Replacements in a minibinder against a SWIM-type domain-containing protein

A tryptophan, set among arginines and lysines on one helix, was the most distinctive residue of the site on the target, a SWIM-type domain-containing protein from Thermoprotei. The starting binder was a helical protein of 90 residues. All structures and outcomes were computed, and none was confirmed by experiment.

Target sequence: MAVQALKDLRALAWRVVRDSKKLGEAPEGCESLVEAVRLLRASFPSKRDSWFYRAVLRCLVGVRRAGASHWLVPGLPELGDAYPRYNVWVREGRYACDCFFRAWGRRRRKEICTHIAAVMLHRRQRKIGEYG

Starting binder: NEDDWSEEELLEFFEALLEEMREEKREAVENGDAEGLRELYRFFKSEYEWYMEEFGGKYSLSPSFKEFKRILERIKNALEEALEELEEAQ

Folding the sequences together gives this model.
């Protein structure tokens, strides 16, 4: 687990979230990530800054592609995770995370978890970087 | 790390956390989602402990620190009460 990285990354993650609300601002080296967060805000306008903070932090700690439509997101006890690793899949434009299987009784609208959000940021950040 | 955080940033951050916790707590209680509340409690507990460890000495006399501490204690107590209620009902 990247505990040291988490300590170093909290301030950066929060600043990415704040700068995503300001035109043209980004911490050095996070320009693509800030733009990815702006796009994610447009898709999820009802989500609060703390939700975006958690997604950004997960993305900064690391999202790793494990297959063509499959990513691994490290579990972070500091963000409330009970498991060491989460799988996120995309099939025909729909996201799924195995945290839904582990949290019995959760509703589908509520199931856009920050693990999925981190993968969305990861993918958008990379696409933005390819464009630039 | 803690040197990058101003008091204003910390207040802003924990106010945002408070707002999300109110919403998420309400939804978890409404839906009977004890595990969701446990996740939220663990997240809040970790952020609270990080704040006290990293900034407790640095800002301990400022009015903003006292306000942060009061907000954090209220959130912690509210989450503990909600979790106890859900676990008794389950």
């Amino acid at each position: 687990m990247a505990v040291q990285a988490l300590k170093d990354l909290r301030a950066l993650a929060w600043r990415v979230v704040r700068d995503s609300k300001k035109l043209g601002e980004a911490p050095e080296g996070c320009e693509s990530l800030v733009e990815a967060v702006r796009l994610l805000r447009a898709s999820f306008p009802s989500k609060r800054d703390s939700w975006f903070y958690r997604a950004v932090l997960r993305c900064l700690v690391g999202v790793r592609r494990a297959g063509a439509s499959h990513w691994l997101v490290p579990g972070l006890p500091e963000l409330g995770d009970a498991y060491p690793r989460y799988n996120v899949w995309v099939r025909e434009g729909r996201y799924a995370c195995d945290c839904f299987f582990r949290a019995w009784g959760r509703r589908r609208r509520k199931e856009i978890c920050t693990h999925i959000a981190a993968v969305m940021l990861h993918r958008r950040q990379r696409k933005i970087g390819e464009y630039g | 790390n803690e040197d990058d955080w101003s008091e204003e940033e910390l207040l802003e951050f924990f106010e945002a956390l408070l707002e999300e916790m109110r919403e998420e707590k309400r939804e978890a209680v409404e839906n009977g989602d004890a595990e969701g509340l446990r996740e939220l409690y663990r997240f809040f507990k970790s952020e609270y402990e990080w704040y006290m460890e990293e900034f407790g000495g640095k800002y301990s006399l400022s009015p903003s620190f006292k306000e942060f501490k009061r907000i954090l204690e209220r959130i912690k107590n509210a989450l503990e009460e909600a979790l106890e209620e859900l676990e008794e009902a389950q």

Each trial altered the best design so far, called the incumbent, and was compared with it.

Trial 1 made the replacements F13M+S46E. Phe13, in the binder's first helix, had rested on target Trp14 and Tyr53, and Ser46, in the second, on target Glu78. The pair was predicted to weaken binding greatly and was discarded. The variant had no reliable placement on the target. A carboxylate beside Glu78 may have been repelled, but the two replacements could not be separated.

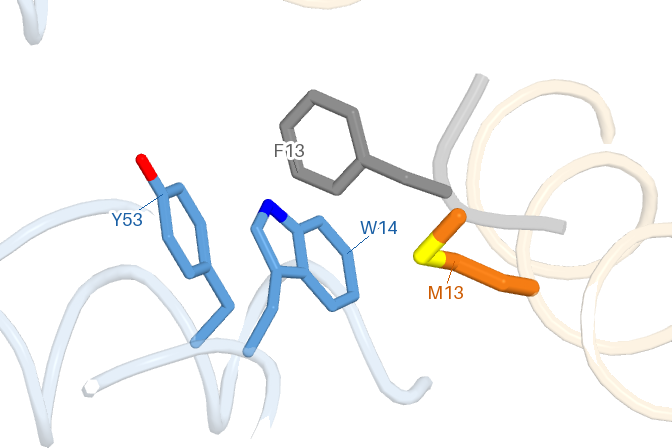
F13M near target Trp14 and Tyr53, with the old side chain gray, the new one orange and target residues blue. Dashes in these pictures mark polar contacts in a single prediction; the discussion ignores those that don't recur across predictions.

Trial 2 introduced E20F+E27M in the first helix. Binder Glu20 had lain against target Arg48 and Ser50, hydrogen-bonded to the Trp51 backbone and formed a salt bridge with Arg54; Glu27 had no consistent partner. A large destabilization of the complex was predicted, and the incumbent stayed. No dependable pose emerged. Phenylalanine cannot reproduce the polar bonds of Glu20, making it the likelier cause.

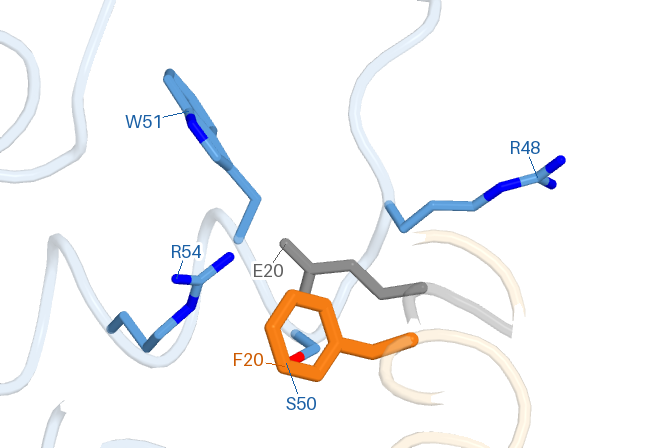
E20F overlaid on the earlier pose, with target Arg48, Ser50, Trp51 and Arg54.

In trial 3, F14M replaced a first-helix phenylalanine that made no lasting contact with the target. It was expected to hurt and was dropped. The binder's position became uncertain, which the contacts did not explain; the ring may have supported the binder's own fold.

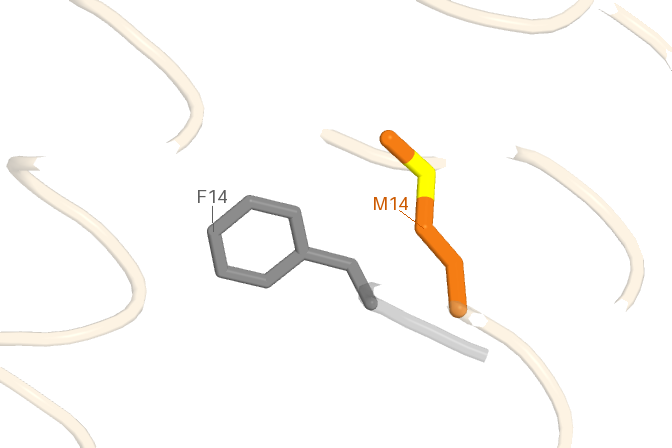
F14M, with no target residue near enough to draw.

Trial 4 combined W5Y+E47W. Trp5, in the binder's N-terminal loop, had packed against target Ala11 and Trp14, while Glu47 in the second helix had paired with target Arg10. Binding was predicted to weaken sharply, and neither replacement was kept. The complex could not be modelled with confidence. Trading a salt bridge for a bulky indole was a plausible cause, although the tyrosine may have contributed.

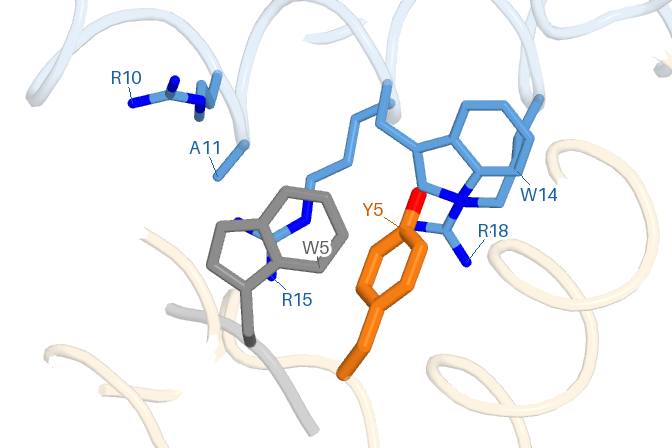
W5Y overlaid on the earlier pose, with target Arg10, Ala11, Trp14, Arg15 and Arg18.

Trial 5 tested E2L in the N-terminal loop, where the glutamate had no steady hold on the target. The replacement was predicted to stabilize the complex, and the variant became the incumbent. Leu2 settled against target Ala11 and Arg15, and Arg15 also gained a hydrogen bond from the backbone of binder Asn1 and a salt bridge with binder Asp4. Leucine probably suited the nonpolar surface of the alanine and the arginine's stem, anchoring the loop.

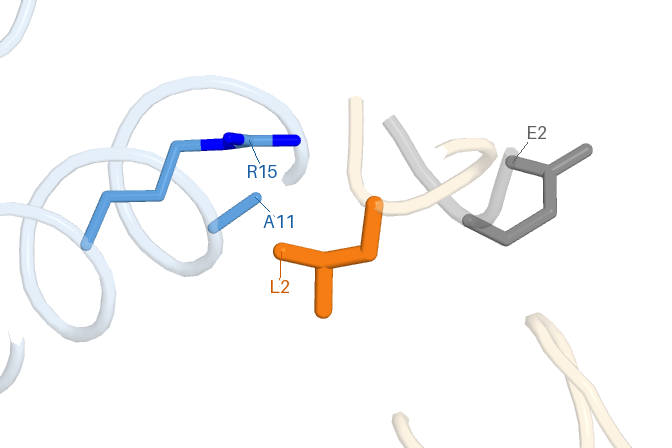
E2L with target Ala11 and Arg15, the old binder overlaid on the new pose.

Trial 6 applied L2H+F43V. Binder Leu2 had covered target Ala11 and Arg15, and Phe43 in the second helix had nestled among target Ser50, Tyr53, Arg54 and Leu79. These replacements were expected to hurt severely and were rejected. No trustworthy arrangement of the chains was found. Histidine is more polar than leucine and valine much smaller than phenylalanine, so either could have spoiled nonpolar packing.

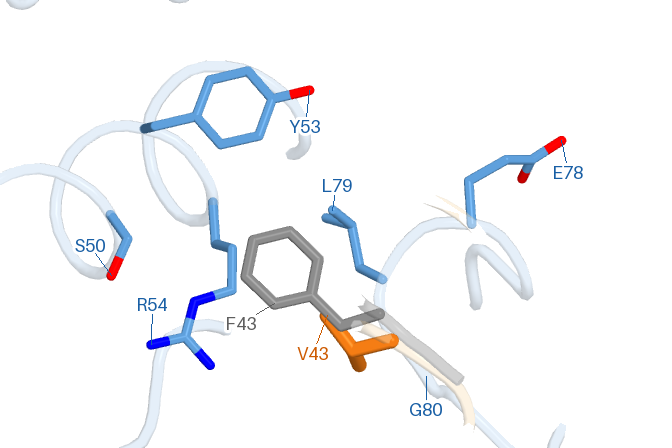
F43V overlaid on the earlier pose, with target Ser50, Tyr53, Arg54, Glu78, Leu79 and Gly80.

In trial 7, D4E lengthened the loop aspartate that paired with target Arg15. Weaker binding was predicted, so Asp4 remained. Glu4 kept the salt bridge, and binder Glu24 gained one with target Lys110, but the Asn1 backbone let go of target Arg15 and binder Trp5 left target Arg18. The extra methylene apparently shifted the loop while preserving the charge pair.

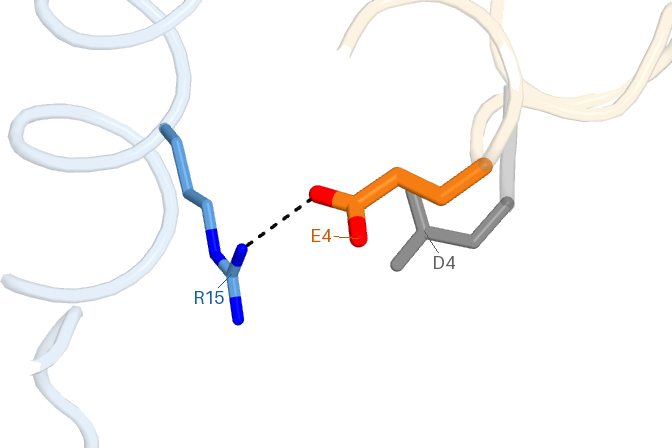
D4E beside target Arg15.

Trial 8 made the replacement W5F at the neighboring loop position, whose tryptophan by then leaned on target Arg18. It was predicted to strengthen binding and was carried forward. Phe5 reached target Trp14, Arg15 and Arg18. Binder Asp4 added packing against Arg15 and a backbone hydrogen bond to Arg18, and binder Glu9 also packed against Arg18. The smaller ring seemed to fit better among these side chains, letting the loop lie closer.

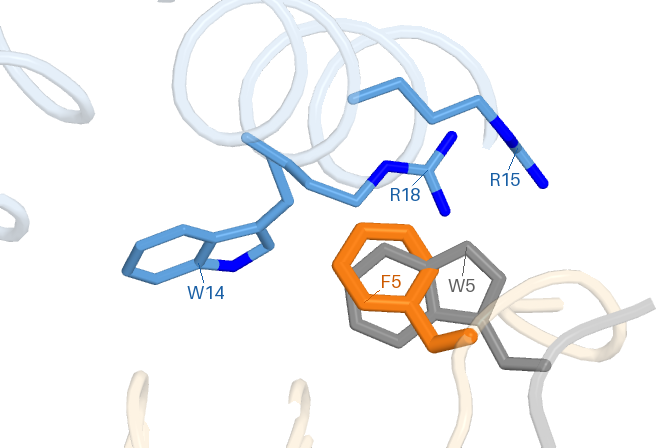
W5F with target Trp14, Arg15 and Arg18.

Trial 9 brought together F13M+F43Y. In the incumbent, Phe13 had touched target Trp14, and Phe43 target Arg54 and Leu79. The pair was expected to help, and both replacements were adopted. Met13 and Tyr43 kept those partners. The backbone of binder Ala16 bonded to target Ser50, and binder Asp33 and Glu35 engaged target Arg102, while binder Glu20 lost its bond to the target's Trp51 backbone. A small adjustment of the pose may have been responsible, but neither replacement could be credited alone. Methionine was evidently acceptable here, which cast more suspicion on S46E in trial 1.

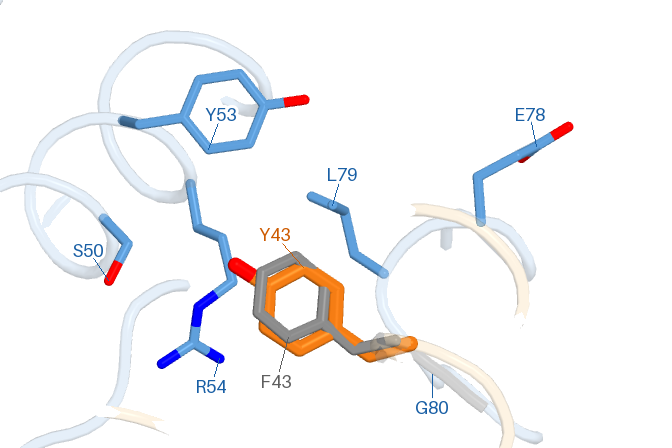
F43Y with target Ser50, Tyr53, Arg54, Glu78, Leu79 and Gly80.

Trial 10 examined Y51I in the second helix, where the tyrosine only grazed target Trp14. Predicted binding was essentially unchanged, and the incumbent stood. Ile51 had no regular contact with the target, suggesting that the ring's light touch had mattered little.

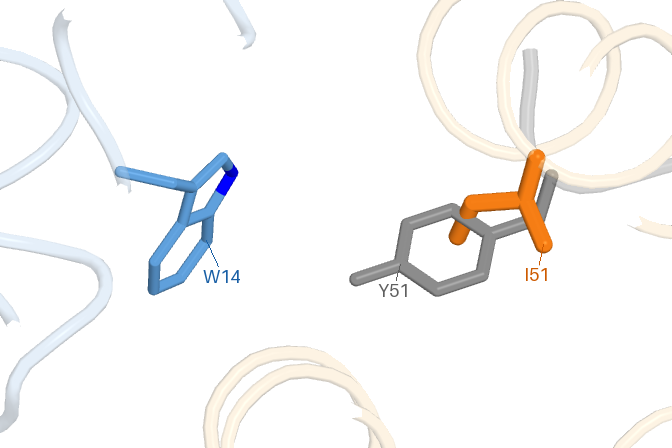
Y51I near target Trp14.

In trial 11, A16D replaced a first-helix alanine that sat against target Asp49 and bonded to target Ser50 through its backbone. It was expected neither to help nor to hurt, and was not retained. Asp16 packed against target Arg48 and Ser50 and hydrogen-bonded to both the backbone and side chain of Ser50. Binder Trp50 reached target Ala11, but binder Glu20 lost its packing on Ser50, so gains and losses may have cancelled.

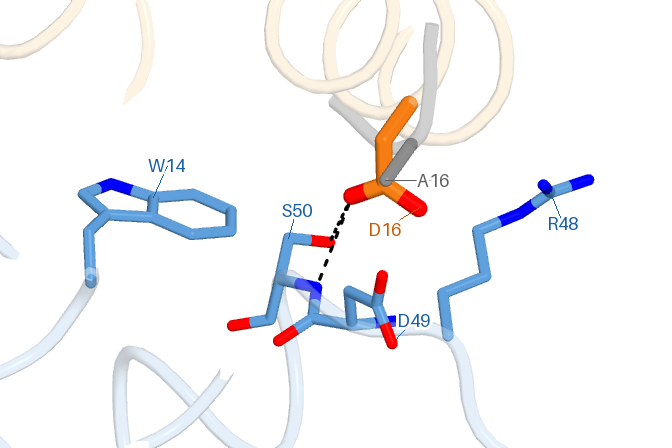
A16D with target Trp14, Arg48, Asp49 and Ser50.

Trial 12 used E24D to shorten a first-helix glutamate paired with target Lys110. The predicted stability of the complex hardly moved, and Glu24 stayed. Asp24 no longer reached the lysine. Binder Asp33 switched from target Arg102 to Arg108, and binder Glu35 stopped packing against Arg102. These peripheral contacts appeared dispensable or interchangeable.

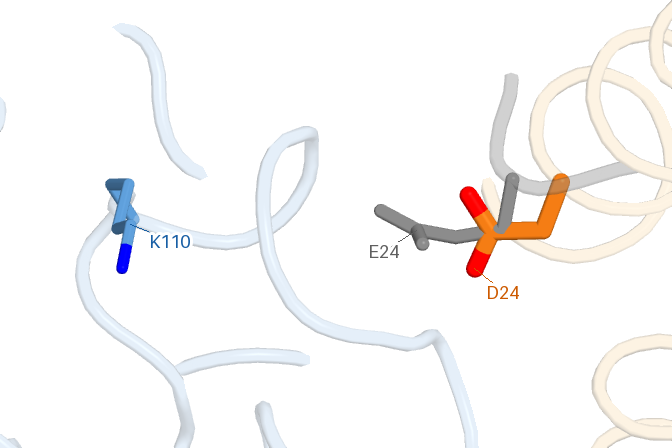
E24D near target Lys110.

Trial 13 joined E12K+E35D. Glu12 in the first helix had brushed target Lys21, and Glu35 in the second had both packed and paired with target Arg102. The combination was predicted to destabilize the complex and was set aside. Lys12 found no steady partner, Asp35 merely skimmed target Ala103, and binder Asp33 and Glu39 also lost their salt bridges to Arg102. Either the release of that arginine or a new positive charge facing a basic surface could have been the cause.

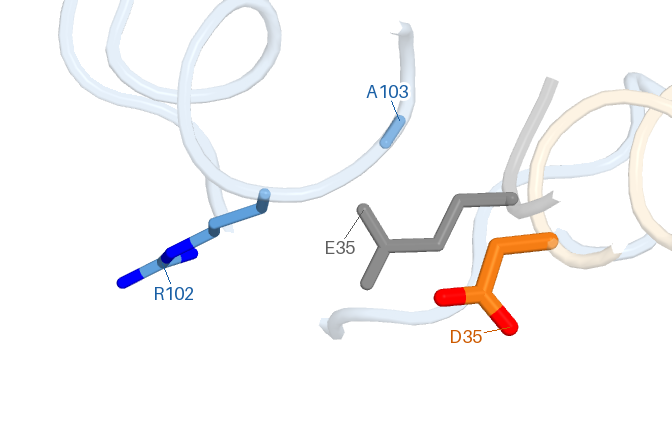
E35D with target Arg102 and Ala103.

Trial 14 paired A16D+W50F. Binder Ala16 had contacted target Asp49 and Ser50, and Trp50 in the second helix had lain across target Arg10 and Trp14. No appreciable change in binding was predicted, leaving the incumbent in place. Asp16 hydrogen-bonded to target Asp49 and Ser50, while Phe50 packed against target Lys7 and Arg10. Binder Glu20 lost its packing on Ser50, and binder Asp33 and Glu35 loosened from target Arg102. Since A16D alone had been neutral, the smaller ring seemed an adequate substitute.

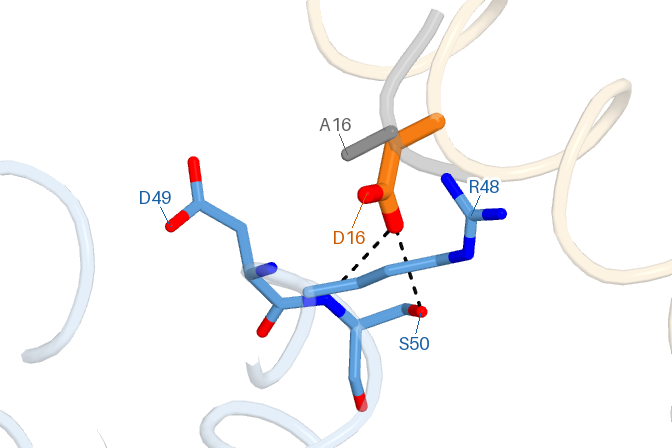
A16D with target Arg48, Asp49 and Ser50.

In trial 15, L86M altered a third-helix leucine at the fringe of target Arg106. The replacement was expected to make little difference and was not adopted. Met86 stayed clear of the target, consistent with a position largely outside the interface.

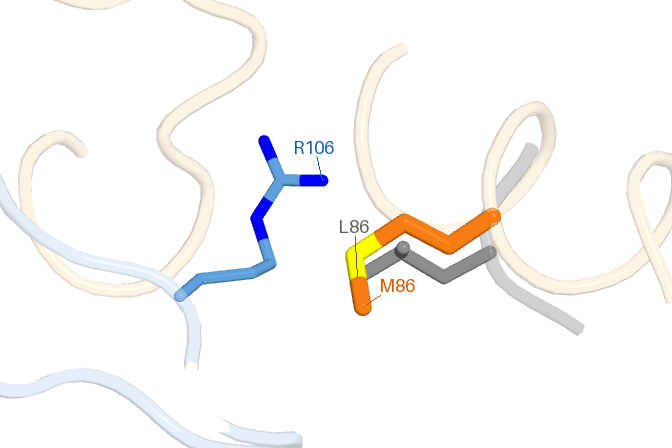
L86M near target Arg106.

Trial 16 combined E24D+W50F, changing the binder's partner for target Lys110 and its ring on target Arg10 and Trp14. The complex was predicted to be about as stable as before, and the incumbent was kept. Asp24 only approached target Arg54, and Phe50 again favored target Lys7 and Arg10. Binder Tyr51 hydrogen-bonded to target Trp14, and binder Glu35 shifted its packing from target Arg102 to Ala103, while the Asp33 bridge to Arg102 opened. Either aromatic residue thus seemed to serve at binder position 50.

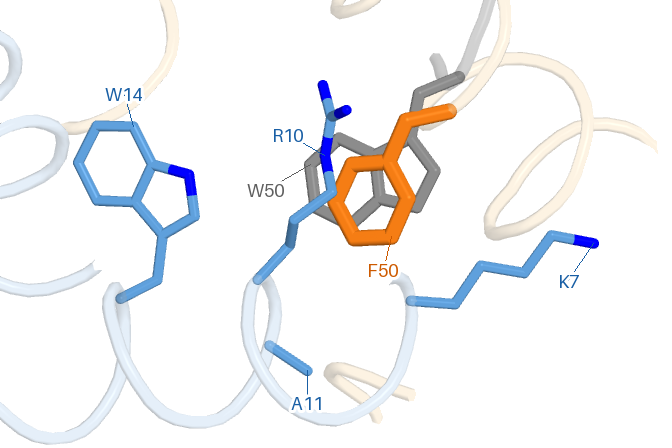
W50F with target Lys7, Arg10, Ala11 and Trp14.

Trial 17 introduced L2T+E35W, where binder Leu2 had rested on target Ala11 and binder Glu35 had engaged target Arg102. The pair was expected to hurt and was discarded. Thr2 made only glancing contact with target Ala11 and Arg15, and Trp35 lay against target Ala82 and Ala103. Binder Trp50 gained target Ala11, but binder Phe5 left target Arg18, and binder Ala16 and Glu20 loosened from target Ser50. A poorer loop anchor and the missing acid were both possible reasons.

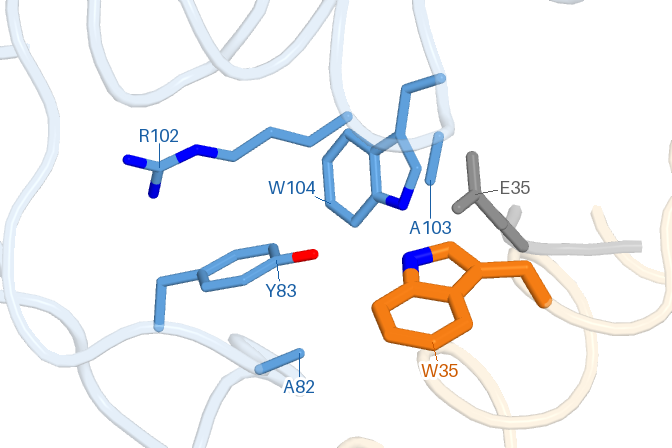
E35W with target Ala82, Tyr83, Arg102, Ala103 and Trp104.

Trial 18 tested M13V at the first-helix position that packed against target Trp14. It was predicted to weaken binding substantially, and Met13 was retained. Val13 still touched Trp14, while binder Asp33, Glu35 and Glu39 lost contacts with target Arg102. Similar losses had accompanied milder outcomes, so the contacts did not explain the size of the effect. Short, beta-branched valine may have covered the indole less fully than methionine or phenylalanine, and it is less favorable in a helix.

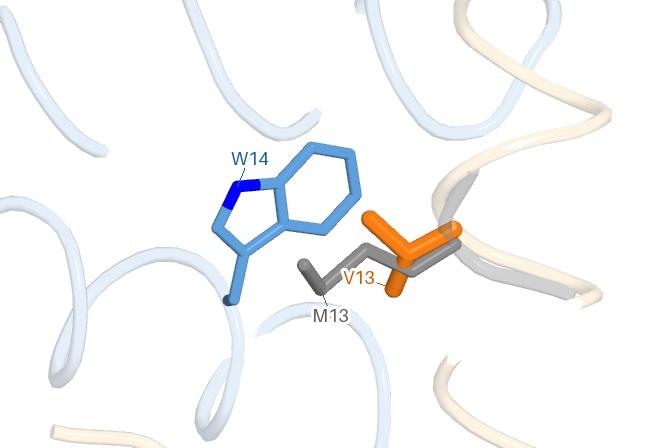
M13V beside target Trp14.

The best design was that of trial 9, carrying E2L+W5F+F13M+F43Y. Its interface was modelled with confidence, and it was predicted to bind much more strongly than the starting design.

Final binder: NLDDFSEEELLEMFEALLEEMREEKREAVENGDAEGLRELYRYFKSEYEWYMEEFGGKYSLSPSFKEFKRILERIKNALEEALEELEEAQ

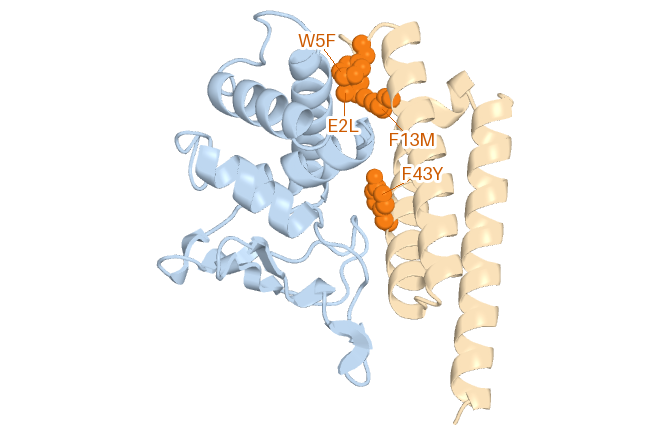
The whole final complex, with the target pale blue, the binder pale orange and side chains that differ from the start as orange spheres.

Overall, the predictions favored nonpolar packing around target Trp14, surrounded by acids facing the basic residues. In the binder's N-terminal loop, they favored leucine at position 2 against target Ala11, the short aspartate at 4 beside target Arg15 and Arg18, and phenylalanine at 5 against those arginines and Trp14. In the helices, they favored a long nonpolar side chain at 13 on target Trp14 and aromatic rings at 43, against target Arg54 and Leu79, and at 50, against target Arg10. They also supported keeping binder Glu20, Glu35 and Glu47 opposite target Arg54, Arg102 and Arg10, respectively, although the evidence for these acids and for position 43 came from paired replacements. Binder positions 16, 24, 51 and 86 tolerated the alternatives tried.

The predictions argued against valine at binder position 13, glutamate at 4 and methionine in place of binder Phe14, despite its distance from the target. Less directly, they disfavored polar residues at 2, a small side chain at 43, an acid at 46 beside target Glu78, lysine at 12, and bulky rings in place of the salt-bridging glutamates.